# An antibody Fv against the mRNA interferase HigB

An aspartate on a helix of HigB, the mRNA interferase from *Endozoicomonas*, offers its negative charge beside a largely nonpolar surface and an arginine-bearing loop. This site is the target of an antibody Fv, whose heavy chain (HC) and light chain (LC) are each numbered sequentially. Every structure and outcome described here is computed, and none rests on a binding measurement.

Target sequence: MHIIAKKKFVEATQKHPRYADAIMETYQVLSKGSFTDTHVLQRIFKSLERFRYDKDAYIIDISGNHMRLIGIFYFKSQKVFIKHIVDHKEYDQIIKRCRKGGKL

Starting Fv: VH: EVQLQQSGPELVKPGASVKISCKASGYNFIVSSMNWVKQSHGKNLEWIGLIAPVFDETRYNQKFKGKATLTVDKSSRTAYMELLSLTSEDSAVYYCARFVSEPSLKDVWGAGTTVTVSS VL: DIQMTQTTSSLSASLGDRVTISCRASQDISDYLHWYQQKPDGTVNLLIFYASNLYSGVPSRFSGSGSGTDYSLTISNLEQEDIATYFCQQLKSIPFTFGGGTKLEIK

Predicted starting complex, target first:
Amino acid sequence: MHIIAKKKFVEATQKHPRYADAIMETYQVLSKGSFTDTHVLQRIFKSLERFRYDKDAYIIDISGNHMRLIGIFYFKSQKVFIKHIVDHKEYDQIIKRCRKGGKL
Amino acid sequence: EVQLQQSGPELVKPGASVKISCKASGYNFIVSSMNWVKQSHGKNLEWIGLIAPVFDETRYNQKFKGKATLTVDKSSRTAYMELLSLTSEDSAVYYCARFVSEPSLKDVWGAGTTVTVSS
Amino acid sequence: DIQMTQTTSSLSASLGDRVTISCRASQDISDYLHWYQQKPDGTVNLLIFYASNLYSGVPSRFSGSGSGTDYSLTISNLEQEDIATYFCQQLKSIPFTFGGGTKLEIK
Repeated sequence: MHIIAKKKFVEATQKHPRYADAIMETYQVLSKGSFTDTHVLQRIFKSLERFRYDKDAYIIDISGNHMRLIGIFYFKSQKVFIKHIVDHKEYDQIIKRCRKGGKL
Repeated sequence: EVQLQQSGPELVKPGASVKISCKASGYNFIVSSMNWVKQSHGKNLEWIGLIAPVFDETRYNQKFKGKATLTVDKSSRTAYMELLSLTSEDSAVYYCARFVSEPSLKDVWGAGTTVTVSS
Repeated sequence: DIQMTQTTSSLSASLGDRVTISCRASQDISDYLHWYQQKPDGTVNLLIFYASNLYSGVPSRFSGSGSGTDYSLTISNLEQEDIATYFCQQLKSIPFTFGGGTKLEIK
């Protein structure tokens, strides 16, 4: 898929050095792969979940449950817009914001 | 077995350039950062920078910007460091290294490449 | 840049002793600290990662402790093979700086 943007992954590896290899591996798999729908994507990323507050947004766990990627997936155009790559603490803040109608 | 195999010693003249290599085996080279470290006088260790092959991205210690250039050949799983405009201060042992980031991963250092700059 | 200070540059001890090597960071590094052993032949081995985790294959007489800015490596039951220089390194932020090293000799 075409990843928009790679910079999000780069920044996440700098902020979370402990999980850098896992973040890099997730980038490689997404960038090299073609995923026609959510079922194909879930075969590779078994943790795939829908993000409750946006119909096109999905969540992928990185390094078990230590990190989460939230992205907007356009399967027909094979594009993914990376919104967040965050730990649990940051993820909870994002959920709290979105529950109140805030932006993703 | 995880290994980093470095090129042999280099004797070079001031003002010249040198390119040293680090061939990786036994792990996923593409999704692991390769670090470079300088050791002066058998004592001081200085981090030079890293290259992240999957991103085609380099990060440098500000001290080594303009001195060192980091590259990779993904197909041969080989990292390179080029040192420019050599002076006697560049005489050192240079290591490539993979630092551990997660318990299941291996920390590995190359054996080092001695660079000697002499007039 | 985060400065790493090992105030003891050399240390002499007897076989069987317990020694402690200190490392201090100029700011909080949140346990992002590794301890390395460099043998006289130049070989570099990881001993402790993330302040307190024993690396696979390292003898249990090595241990790491500390938090924040102050960290220590402890070697119990000192053995002849422990003749080496010991370095700390922070991995919190680039540049990933090293301490000046502590050379350990057996008298």

Initially, HC R98 forms a salt bridge with that aspartate, HigB D21, while HC S32 hydrogen-bonds to it. HC V31, V54 and F55 cover the helical surface around HigB M24, and LC Y32 and Y50 meet the target loop at P17 and R18. Each candidate is compared with the parent sequence, the best design up to that point.

## The light chain and the helical face

The first candidate, LC P95S, comes out behind in the prediction. Neither residue holds a steady contact with HigB, yet LC Y32 loses its packing on target P17. Proline may help shape CDR-L3 and position its neighbours, although the contacts do not establish this.

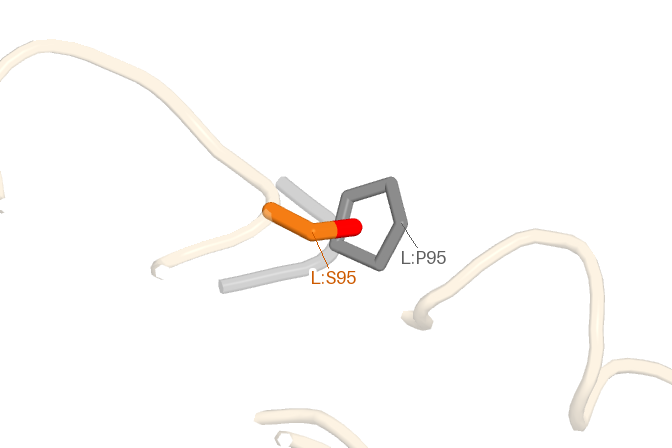
LC P95S, with no target residue near enough to draw; close-ups show old side chains in gray, new ones in orange and target residues in blue. These views use one predicted model apiece and draw its polar contacts as dashes; the text follows the consensus of the predictions, so the two can differ.

HC S33K with HC E57V is predicted to destabilize the complex severely. In the parent, S33 grazes HigB M24 and E57 rests on HigB V10; the candidate has no reliable placement. A long, charged lysine may fit poorly beside methionine, but the pair cannot be separated.

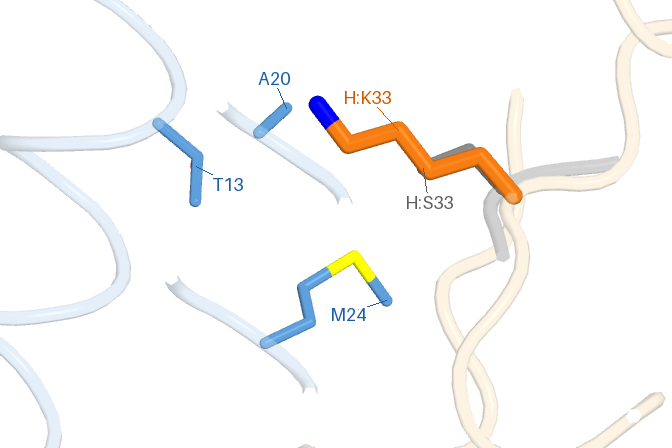
HC S33K laid onto the parent pose, with HigB T13, A20 and M24.

Combining HC F55Y and HC E102D gives a much poorer predicted binder. The parent's F55 lies against HigB K6, F9, V10, T13, M24 and Y27, with a backbone hydrogen bond to K6, whereas E102 only brushes target R18, Y19 and S63. Adding a hydroxyl and shortening an acid are modest changes, and with no dependable pose the loss remains unexplained.

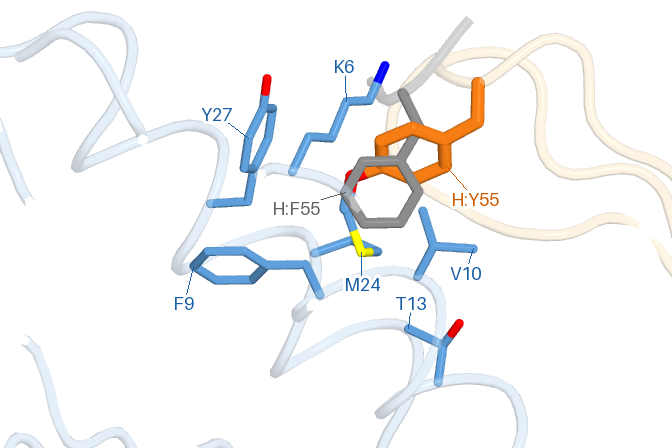
HC F55Y among HigB K6, F9, V10, T13, M24 and Y27.

## The R18 loop and D21

With LC Y32R and LC Y50R, the modelled interface deteriorates sharply. The tyrosines rest on HigB P17 and R18 respectively, and without them no convincing complex emerges. Placing positive charges beside a target arginine plausibly causes repulsion.

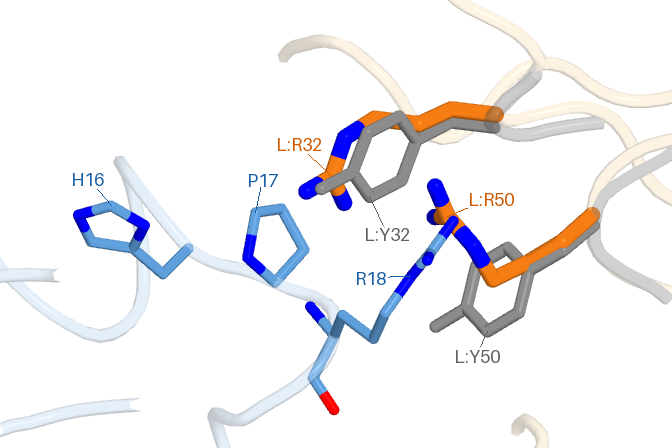
LC Y32R and Y50R laid onto the parent pose, with HigB H16, P17 and R18.

HC L105E is expected to hurt greatly. Leucine lies against HigB D21, and the glutamate version cannot be placed with confidence. The likely cause is a carboxylate brought close to another carboxylate.

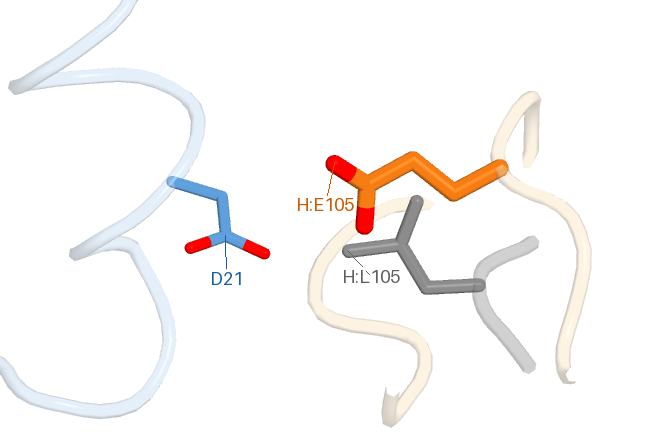
HC L105E beside HigB D21.

HC E102Y is a better predicted binder and becomes the parent sequence. Where glutamate makes only glancing contact, tyrosine packs against HigB R18 and Y19, and its main chain hydrogen-bonds to those of R18 and A22. HC S101 gains bonds to the target backbone at R18, A20 and D21, although HC L105 no longer packs on D21. The broad ring appears to seat CDR-H3 against the loop.

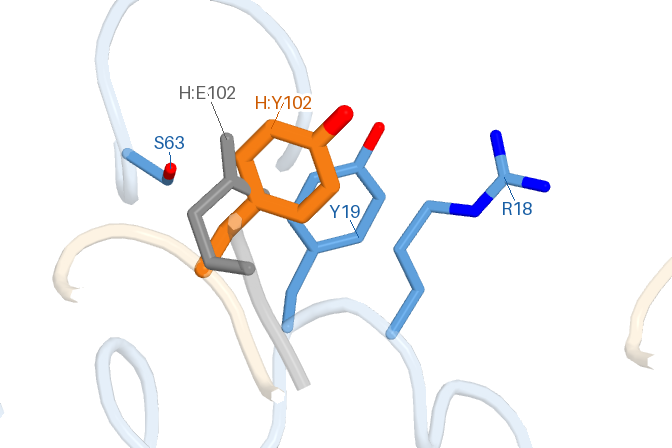
HC E102Y with HigB R18, Y19 and S63.

## CDR-H2 and its partners

A candidate carrying HC V54L, F55S and S104Y together with LC Y32F falls far behind in the prediction. In the parent, V54 covers HigB M24, Y27 and Q28, S104 skims D21, and LC Y32 meets P17 and R18. No trustworthy pose survives. Exchanging the extensively packed F55 ring for a small serine is a reasonable suspect, but none of the substitutions is isolated.

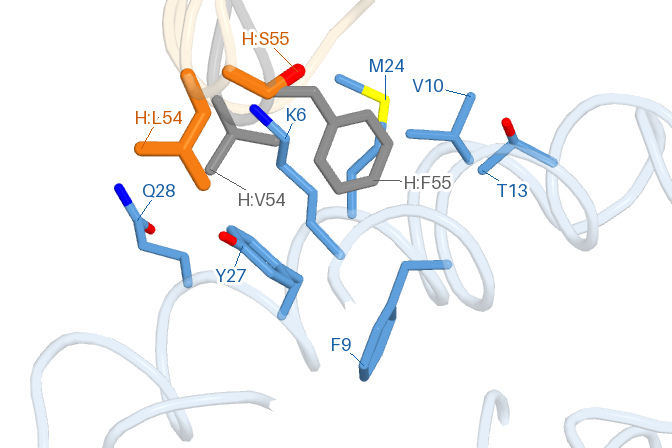
HC F55S and V54L laid onto the parent pose, with HigB K6, F9, V10, T13, M24, Y27 and Q28.

The set HC S32N, F55Y, R98N and Y102P is predicted to destabilize the complex heavily. It alters the serine bonded to HigB D21, removes the arginine paired with it, and replaces the ring at 102 with proline, which lacks a backbone NH. Any of these could explain why the Fv finds no credible position, so little is learned about F55Y.

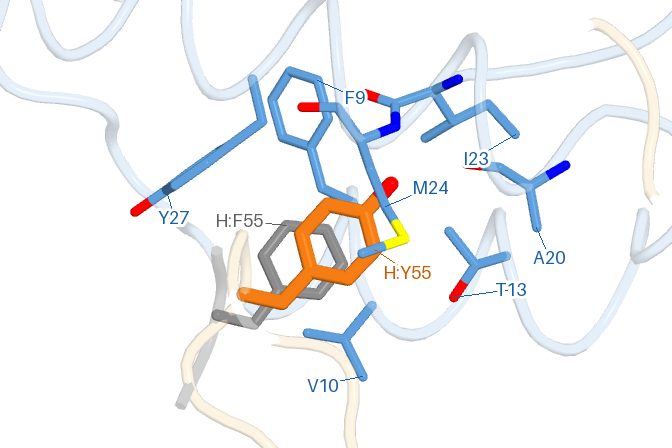
HC F55Y laid onto the parent pose, with HigB F9, V10, T13, M24 and Y27 among the residues drawn.

## CDR-H3 and CDR-L3

With HC S101N and LC K92R, the modelled interface improves, and both pass into the parent sequence. Asparagine keeps serine's bonds to the HigB backbone at P17, A20 and D21, and trades the bond at R18 for packing. LC R92 reaches the backbone of target K15, whereas lysine merely skirts Q14 and P17. LC Y32 also gains a hydrogen bond to R18, while HC Y102 loses its bond to A22. Either substitution may account for the gain.

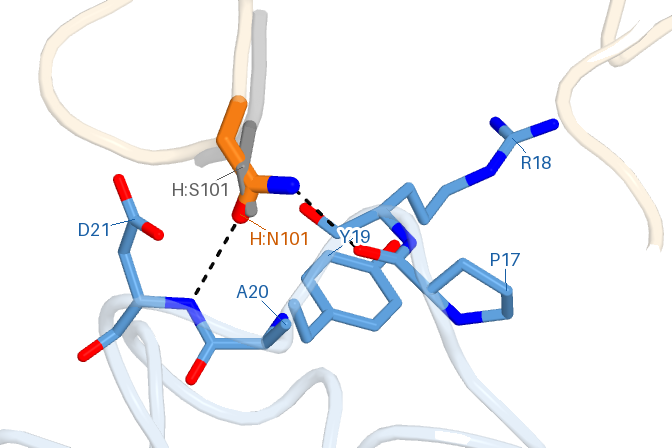
HC S101N along HigB P17, R18, Y19, A20 and D21.

LC L91M leaves the prediction essentially unchanged and is not retained. Both nonpolar side chains make only marginal contact with HigB P17, so the exchange presumably offers the target nothing new.

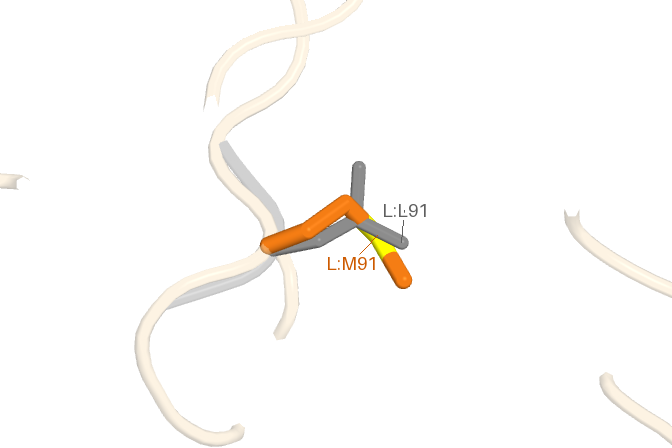
LC L91M, with no target residue close enough to be drawn.

HC F55Y, R59G and R98S, combined with LC L91G, yield a far poorer predicted binder. HC R59 and LC L91 only fringe HigB Q14 and P17 in this parent, but R98 supplies the salt bridge to D21. Losing it, perhaps compounded by flexible glycines, may be why the pose becomes uncertain; individual effects are unresolved.

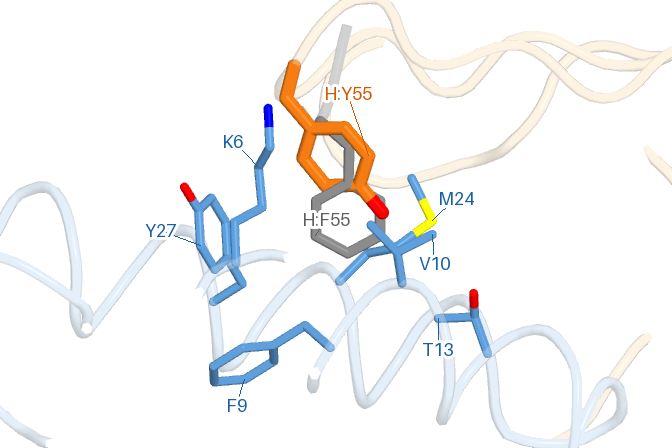
HC F55Y laid onto the parent pose, with HigB K6, F9, V10, T13, M24 and Y27.

HC Y102V alone is expected to hurt substantially. Valine still touches HigB Y19 but gives up both the packing and the main-chain bond with R18, and LC Y32 loses its bond to that arginine too. A short, branched side chain seems unable to span the loop as tyrosine does.

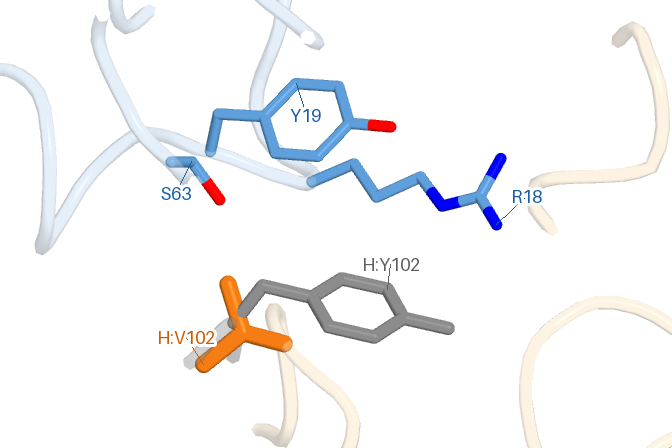
HC Y102V with HigB R18, Y19 and S63.

Under HC N101D, the modelled interface deteriorates markedly. Aspartate keeps the bond to the backbone of HigB D21 but loses those to P17 and A20, along with packing on R18; the bond from LC Y32 to R18 also disappears. The shape is nearly the same, so the probable cause is that a hydrogen-bond donor gives way to a negative charge next to D21.

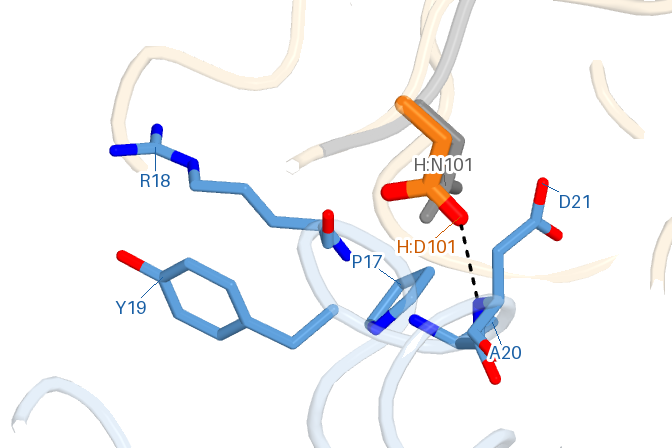
HC N101D beside HigB P17, R18, Y19, A20 and D21.

## Across the helices and loops

HC V31R with LC R92L comes out far behind in the prediction. The parent's valine fits against HigB M24, E25 and Q28, and its LC arginine bonds to the K15 backbone. The candidate has no well-defined pose despite the prospect of pairing with E25. Crowding on the helix or the lost bond could be responsible.

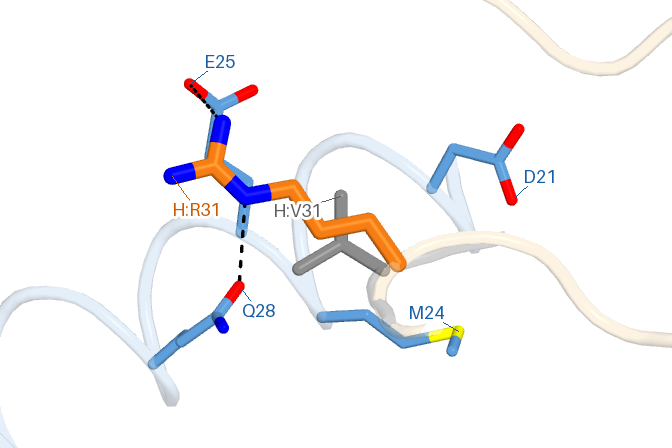
HC V31R with HigB D21, M24, E25 and Q28.

HC F55Y, E57F and P103D together with LC Y32D are predicted to stabilize the complex, and all are carried forward. HC Y55 preserves phenylalanine's contacts and adds hydrogen bonds to HigB T13 and the F9 backbone. HC F57 extends the packing from target V10 to Q14. HC D103 lies against target A22 and S63 and bonds to S63, where proline scarcely reaches A22. LC D32 replaces tyrosine's packing and hydrogen bond with a salt bridge to R18.

CDR-H3 also adjusts: N101 exchanges its bonds to the target backbone for one to the D21 side chain, S104 bonds to D21, and Y102 reaches HigB H66. No single substitution can be credited, but the result suggests that the earlier losses involving F55Y depend on its companions.

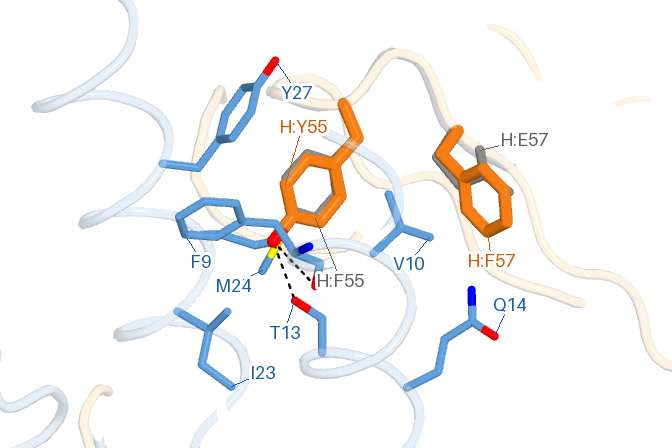
HC F55Y and E57F with HigB F9, V10, T13, Q14, I23, M24 and Y27.

## The assembled interface

This last candidate is the best overall, with a confidently modelled interface, and is a far better predicted binder than the starting Fv. It carries HC F55Y, E57F, S101N, E102Y and P103D, and LC Y32D and K92R.

Final Fv: VH: EVQLQQSGPELVKPGASVKISCKASGYNFIVSSMNWVKQSHGKNLEWIGLIAPVYDFTRYNQKFKGKATLTVDKSSRTAYMELLSLTSEDSAVYYCARFVNYDSLKDVWGAGTTVTVSS VL: DIQMTQTTSSLSASLGDRVTISCRASQDISDDLHWYQQKPDGTVNLLIFYASNLYSGVPSRFSGSGSGTDYSLTISNLEQEDIATYFCQQLRSIPFTFGGGTKLEIK

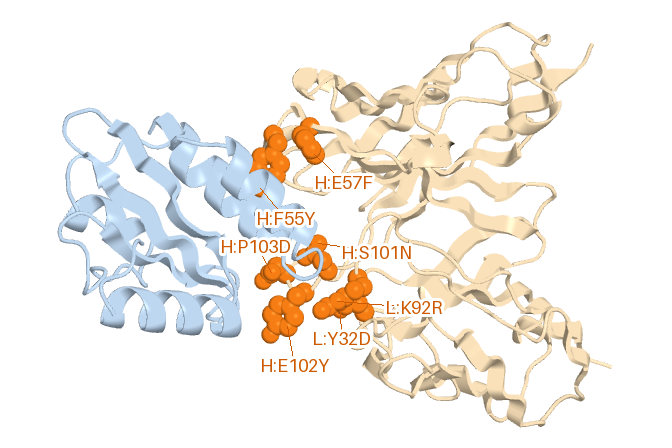
The final complex, with HigB in pale blue, the Fv in pale orange and side chains that differ from the start as orange spheres.

On the helical face of HigB, the predictions favor an aromatic ring at HC 55, flanked by compact nonpolar residues at HC 31 and 54 and, in the best design, phenylalanine at HC 57. Around target D21, they favor arginine at HC 98 and neutral hydrogen-bond donors at HC 32, 101 and 104. The R18 loop is best met by tyrosines at HC 102 and LC 50, with acids accommodated at LC 32, facing R18, and HC 103, facing S63.

Single substitutions argue against acids at HC 101 or 105 near D21, valine at HC 102, and serine in place of LC P95. Combined substitutions argue more tentatively against positive charges facing R18, a small residue at HC 55, long basic side chains at HC 31 or 33, and removal of HC R98.